# Side-chain changes in a nanobody against an Alcanivorax helical bundle

The target was a four helix bundle protein from Alcanivorax: MQVKGRACCKEVKSLARRYQNLRVWQAAMEMAEAAYGVVTHFPDSERFGLVQQMQRSALSVPSNIAEGYGRGGDVEFRRFLRIARGSLFELETQLIVAERLGYGSRADLEPLIEKVFALLSGMLRKLEGA

The starting nanobody, numbered sequentially rather than by an antibody scheme, was: QLQLVESGGGLVQAGGSMRLSCAASGTLDILLMGWHRQAPGKQRELVARIFLKHAFYDDSVKGRFTISRDNTKNTVYLQMNSLKVEDTAVYYCAALPKGSGYSWNNFAYWGQGTQVTVSS

Structure prediction before any mutation:
Amino acid sequence: MQVKGRACCKEVKSLARRYQNLRVWQAAMEMAEAAYGVVTHFPDSERFGLVQQMQRSALSVPSNIAEGYGRGGDVEFRRFLRIARGSLFELETQLIVAERLGYGSRADLEPLIEKVFALLSGMLRKLEGA
Amino acid sequence: QLQLVESGGGLVQAGGSMRLSCAASGTLDILLMGWHRQAPGKQRELVARIFLKHAFYDDSVKGRFTISRDNTKNTVYLQMNSLKVEDTAVYYCAALPKGSGYSWNNFAYWGQGTQVTVSS
Repeated sequence: MQVKGRACCKEVKSLARRYQNLRVWQAAMEMAEAAYGVVTHFPDSERFGLVQQMQRSALSVPSNIAEGYGRGGDVEFRRFLRIARGSLFELETQLIVAERLGYGSRADLEPLIEKVFALLSGMLRKLEGA
Repeated sequence: QLQLVESGGGLVQAGGSMRLSCAASGTLDILLMGWHRQAPGKQRELVARIFLKHAFYDDSVKGRFTISRDNTKNTVYLQMNSLKVEDTAVYYCAALPKGSGYSWNNFAYWGQGTQVTVSS
């Protein structure tokens, strides 16, 4: 539910933070979950290497979206959305490295990365073009 | 403790379809479920896995197989379409429960396996 235009659940929905209604945050959370799933296939030798790096990058995307929202104002939100986009590119780069090392196909995560990128770009255009 | 019960294997013609099921019973919540296969003379290999709601596939089955999970029943399914003779193997269900610690690529529980035979 991107925008709460009407009541959905009697008591539960009223407790959700407004940043959790952002489509970009929801997509970033889904992407982060999928990234955790992707790294389950990586060899144990990467447990404290590429696995940790990709988990950190993946979590940073929704985290920065939430932080930018929480700081208030469009200037800060833009700044943190750009930081989130940077983390998204870092995750994408790490995924390409994993593919070249034979750990798995980037196709497993790429559509979710593209969705987050599109939503971030759209939101940044809206905040900049006002 | 967790027990895995597989069903759905058998004989099918090339180009056909088959659906495997694996029901997990016990008190443990499951983080990761998957299907592996072992063809005659080959090593056991991962076919597909599902982490929460996110599915991942070996390249040899992408676009033909679909893994899905019913979290309320702790049951995982493998829908196999456009089957090829090369898909002939014993298919094993595997699971990793939540709270097992970080043990990626190490399924803790395995089913007995079910034979899938694809005839030309």

All structures and binding effects described here came from computation rather than measurement.

## 1. K53R/N105L

In the binder, K53 of CDR2 rested against target E30, while N105 of CDR3 hydrogen-bonded to target T40, H41 and F42. With K53R/N105L, predicted binding fell sharply. The variant could not be placed reliably on the target, and neither change could be blamed alone.

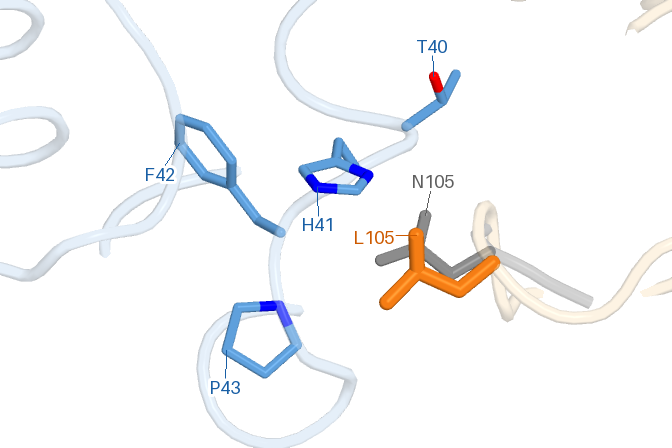
N105L overlaid on the parent pose, with the old side chain gray, the new one orange and target T40, H41, F42 and P43 blue. Dashes in these pictures mark polar contacts in a single prediction; the description keeps to bonds found in a majority of the models.

## 2. S103R

Binder S103, in CDR3, had no steady contact with the target. The modelled result of taking on S103R was a loss of binding. No dependable pose emerged, so the contacts offered no explanation.

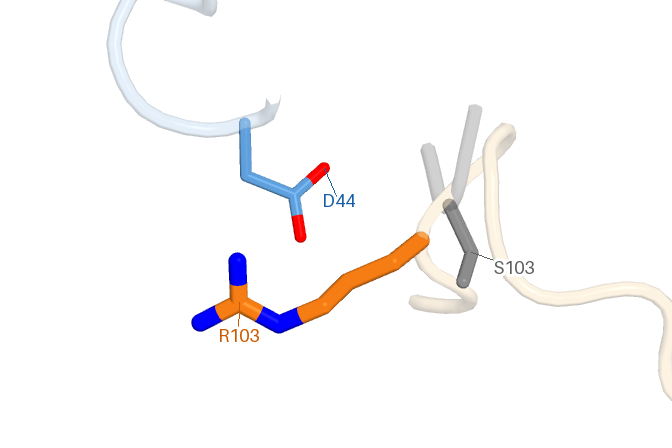
S103R overlaid on the parent pose, near target D44.

## 3. R49K/W104P

Binder R49, in CDR2, touched target H41 and hydrogen-bonded to T40 and the backbone of G37 and V38. W104, in CDR3, lay against target T40. According to the structural model, R49K/W104P increased binding, and this variant became the parent sequence.

K49 directed its hydrogen bonds to target T40, which P104 also touched. Binder F56 gained contact with target H41, although binder H54 and N105 lost hydrogen bonds to E33 and H41, respectively. Lysine may have fitted better, or proline may have stiffened the loop.

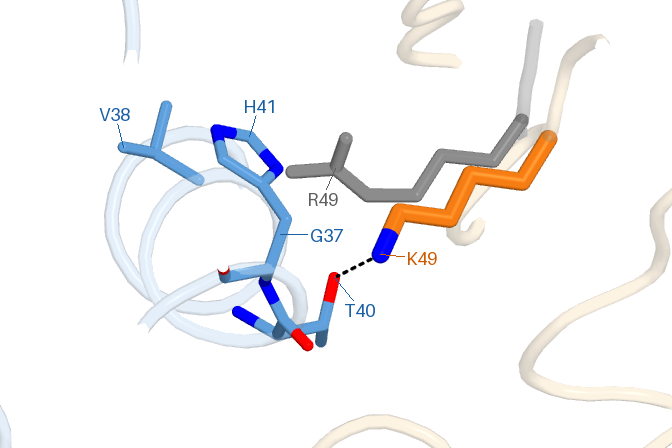
R49K beside target G37, V38, T40 and H41.

## 4. H54Y/S103W

Binder H54, in CDR2, sat against target E33 and A34, while S103 lacked a steady partner. H54Y/S103W greatly weakened predicted affinity and left the pose uncertain. Either larger ring could have crowded the interface.

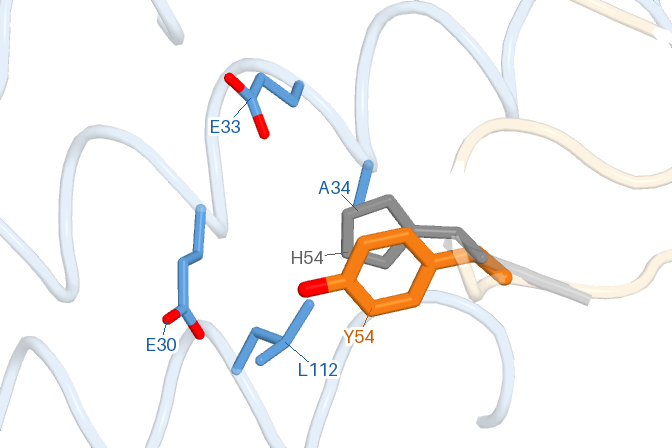
H54Y beside target E30, E33, A34 and L112.

## 5. S103R

Binder S103, now next to P104, still made no steady contact. S103R was expected to leave affinity about the same, and it was not kept. The arginine lay near target R47, a like charge. The contrast with variant 2 suggested that its effect depended on the surrounding sequence.

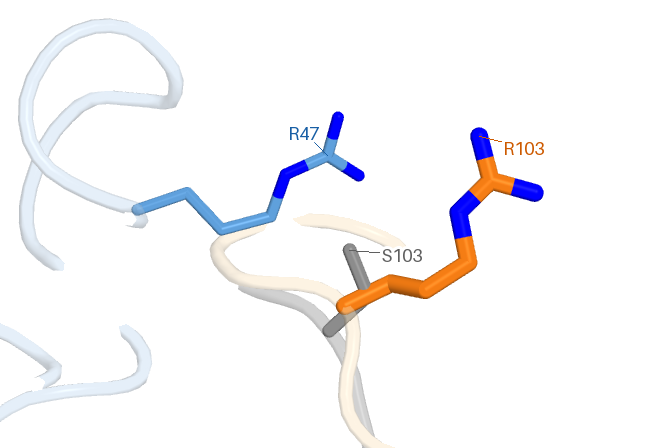
S103R near target R47.

## 6. F56M/N105L

Binder F56, in CDR2, covered target G37, V38, H41 and D108, and N105 shared a backbone hydrogen bond with target T40. With F56M/N105L, computed binding dropped steeply, and no reliable pose remained. Loss of either the flat ring or the polar amide could have been responsible.

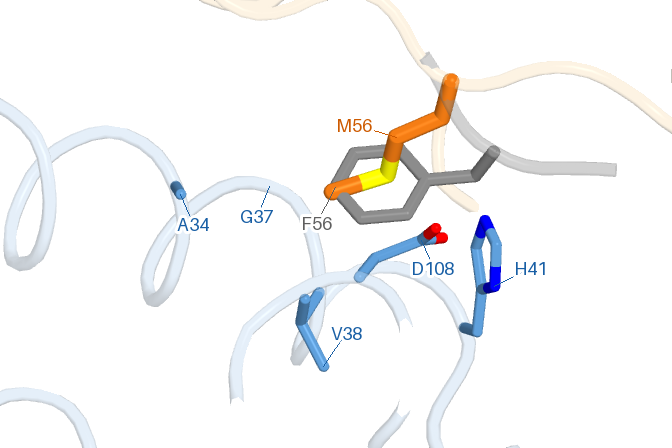
F56M among target A34, G37, V38, H41 and D108.

## 7. Y102I

Binder Y102, in CDR3, hydrogen-bonded to the backbone of target Y36 and T40 and touched V39 and T40. Taking on Y102I brought a predicted improvement in binding, and the change entered the parent sequence.

I102 leaned on target Y36. Binder P104 exchanged its contact with T40 for target F42 and P43, and binder L32 reached T40. The smaller hydrophobic side chain may have let its neighbors settle, outweighing the lost hydrogen bonds.

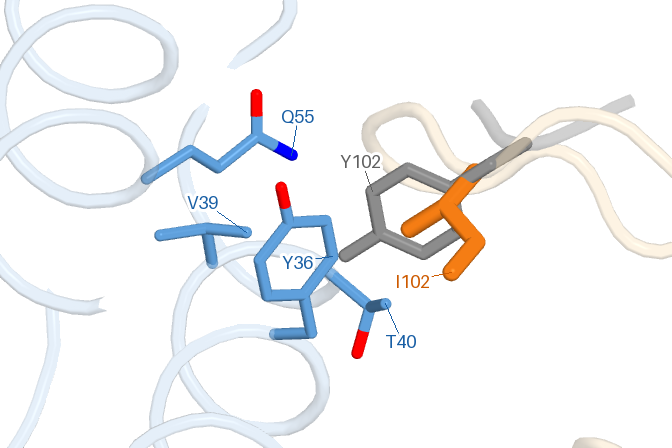
Y102I beside target Y36, V39, T40 and Q55.

## 8. H54Y/P104F

Binder H54 touched target E30, E33 and A34, while P104 nestled against target F42, P43, D44 and R47. In the model, H54Y/P104F greatly decreased binding and gave no trustworthy pose. Both changes added bulk, and P104F also removed a backbone constraint, but their effects could not be separated.

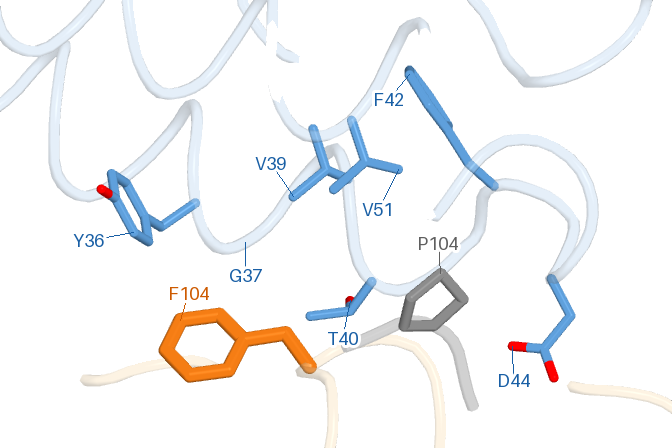
P104F overlaid on the parent pose, with target residues including T40, F42, D44 and V51.

## 9. H54Y

Here binder H54, lying against target E30, E33 and A34, was changed alone. H54Y severely weakened predicted affinity, leaving the pose unresolved. Tyrosine was probably too large for this spot on the helix, and it could have sufficed to cause the losses in variants 4 and 8.

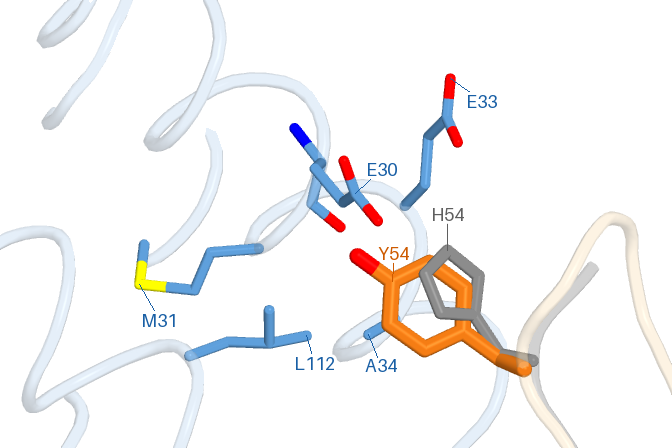
H54Y overlaid on the parent pose, near target E30, E33 and A34.

## 10. L52Y/H54W

In CDR2, binder L52 touched target E33, beside the contacts of H54 with E30, E33 and A34. L52Y/H54W was expected to lower affinity substantially. No convincing complex emerged. Crowding at position 54 was again plausible, although L52Y may have contributed.

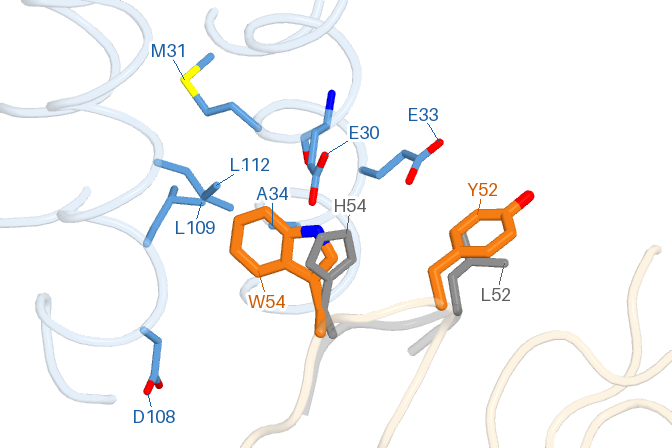
L52Y/H54W overlaid on the parent pose, with target residues including E30, E33, A34 and L112.

## 11. K49R/I102L

Binder K49 hydrogen-bonded to target T40 and H41, and I102 touched target Y36. With K49R/I102L, predicted binding went far down, and the pose became uncertain. Both changes preserved chemical class, which suggested that shape mattered at one or both positions.

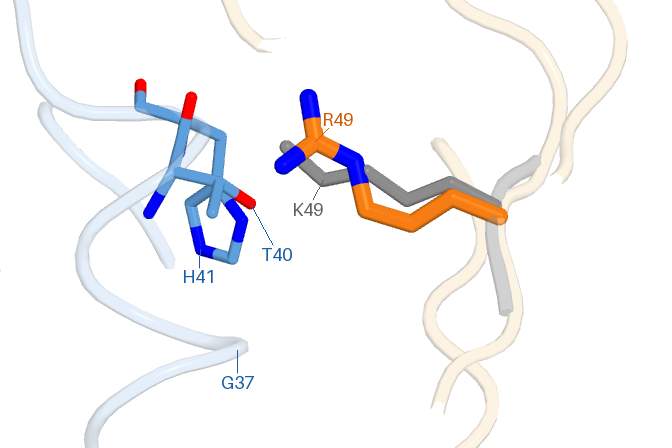
K49R overlaid on the parent pose, near target G37, T40 and H41.

## 12. F56N

The ring of binder F56 lay across target G37, V38, H41 and D108. The computed result of adopting F56N was a large loss of binding, with no dependable pose. Glycine leaves a helix surface open to a flat ring, and a small polar amide probably could not cover it.

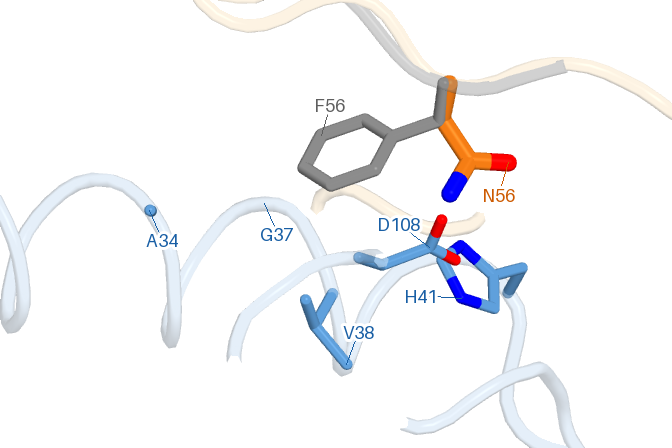
F56N overlaid on the parent pose, near target G37, V38, H41 and D108.

## 13. F56V

Valine next replaced binder F56 over the same patch, around target G37 and V38. According to the model, F56V decreased binding greatly, again without a reliable pose. Hydrophobicity alone seemed insufficient, since valine lacks the ring's reach and flat face.

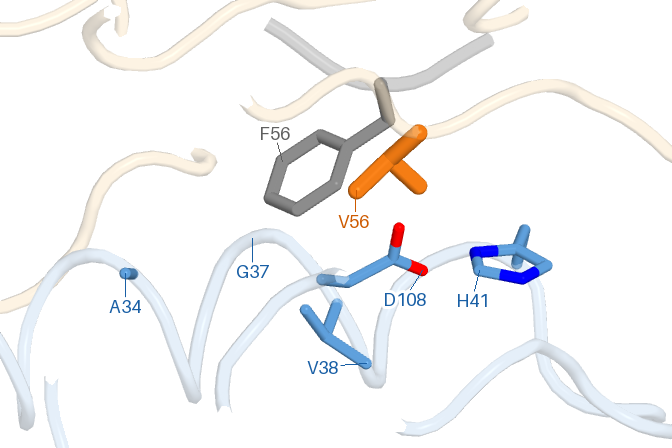
F56V among target A34, G37, V38, H41 and D108.

## 14. H54L/N105S

Binder H54 contacted target E30, E33 and A34, and N105 paired with the backbone of target T40. H54L/N105S markedly weakened modelled affinity, and the binder could not be positioned with confidence. Leucine may have suited the acidic patch poorly, or serine may have altered CDR3.

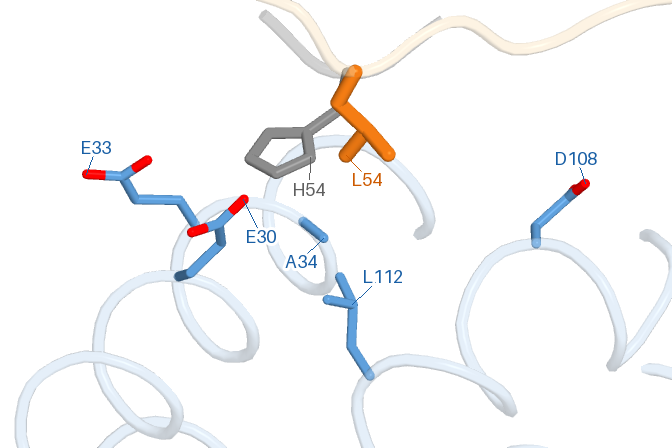
H54L overlaid on the parent pose, near target E30, E33 and A34.

## 15. G101E/S103R

In CDR3, binder G101 had no steady contact, and S103 only grazed target T40 and R47. G101E/S103R was expected to raise affinity, and both changes joined the parent sequence.

E101 formed a salt bridge with target R47, and R103 lay against R47 despite their like charges. Binder I102 and N105 gained hydrogen bonds to target Q55 and D44, respectively, while binder L32 left T40. Since S103R alone had not helped earlier parents, the glutamate was the likelier contributor, though it was never tested separately.

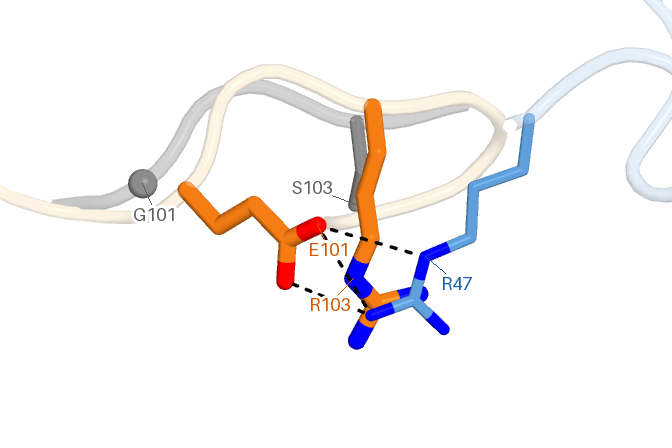
G101E/S103R beside target R47.

## 16. K49R/E101K

Binder K49 hydrogen-bonded to target G37, T40 and H41, and E101 paired with target R47. With K49R/E101K, predicted binding went down.

R49 hydrogen-bonded to target G37, V38 and T40, but K101 found no steady partner, and N105 lost its bond to target D44. Binder L32 and L46 gained contacts with T40 and H41. Losing the salt bridge probably hurt, although K49R may have shared the cost.

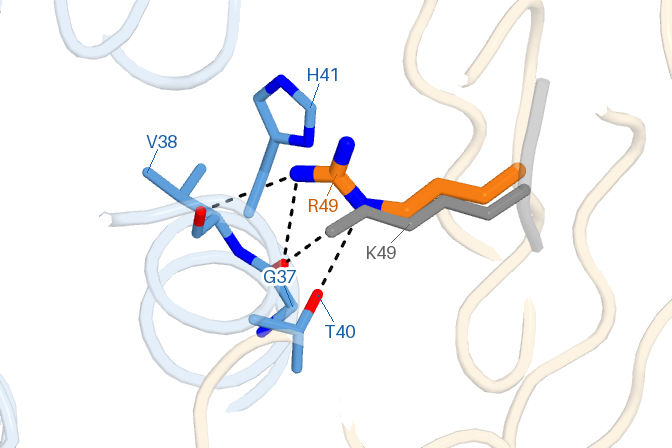
K49R beside target G37, V38, T40 and H41.

## 17. F51V

Binder F51, in CDR2, spanned target E33, Y36 and G37. Taking on F51V resulted in a large predicted loss of binding. V51 reached only G37, while binder P104 lost contact with target R47 and N105 lost its backbone bond to T40. The ring thus appeared to help seat CDR3 as well as cover the helix.

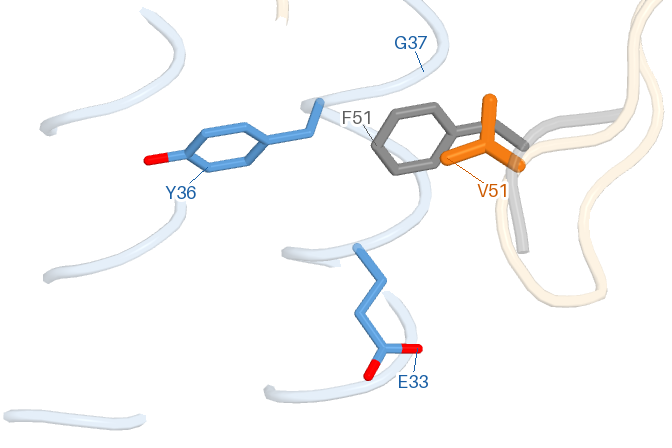
F51V beside target E33, Y36 and G37.

## What the target wants from a binder

Variant 15, carrying R49K/G101E/Y102I/S103R/W104P, was the best overall. Its predicted binding was far better than that of the starting nanobody, and its interface was modelled with moderate confidence.

Its sequence was: QLQLVESGGGLVQAGGSMRLSCAASGTLDILLMGWHRQAPGKQRELVAKIFLKHAFYDDSVKGRFTISRDNTKNTVYLQMNSLKVEDTAVYYCAALPKGSEIRPNNFAYWGQGTQVTVSS

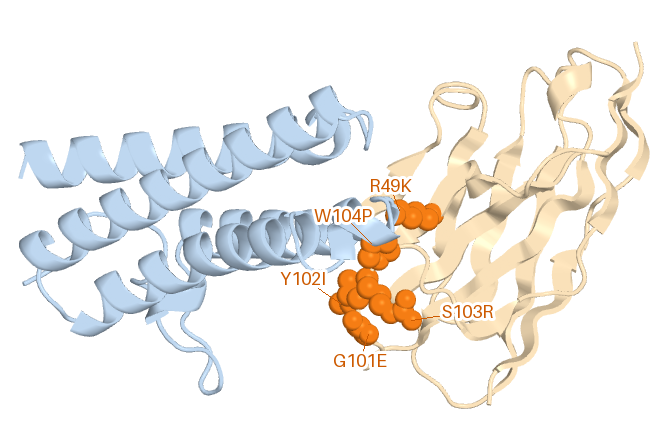
The final complex, with the target pale blue, the binder pale orange and side chains that differ from the start as orange spheres.

In CDR2, the predictions favored phenylalanines at 51 and 56, covering the target helix around G37. They also favored histidine at 54 against target E30, E33 and A34, with neighboring K53 forming a salt bridge to E30. Lysine at 49 supplied hydrogen bonds around target T40 and H41, although its advantage over arginine was never isolated.

In CDR3, they favored isoleucine over tyrosine at 102, against target Y36. Paired changes supported an acidic residue at 101 facing target R47, proline at 104 against target F42 and P43, and asparagine at 105 bonding to target T40 and D44.

The predictions argued against small side chains at 51 or 56 and larger rings at 54, and less conclusively against a positive charge at 101 or any replacement tried at 105.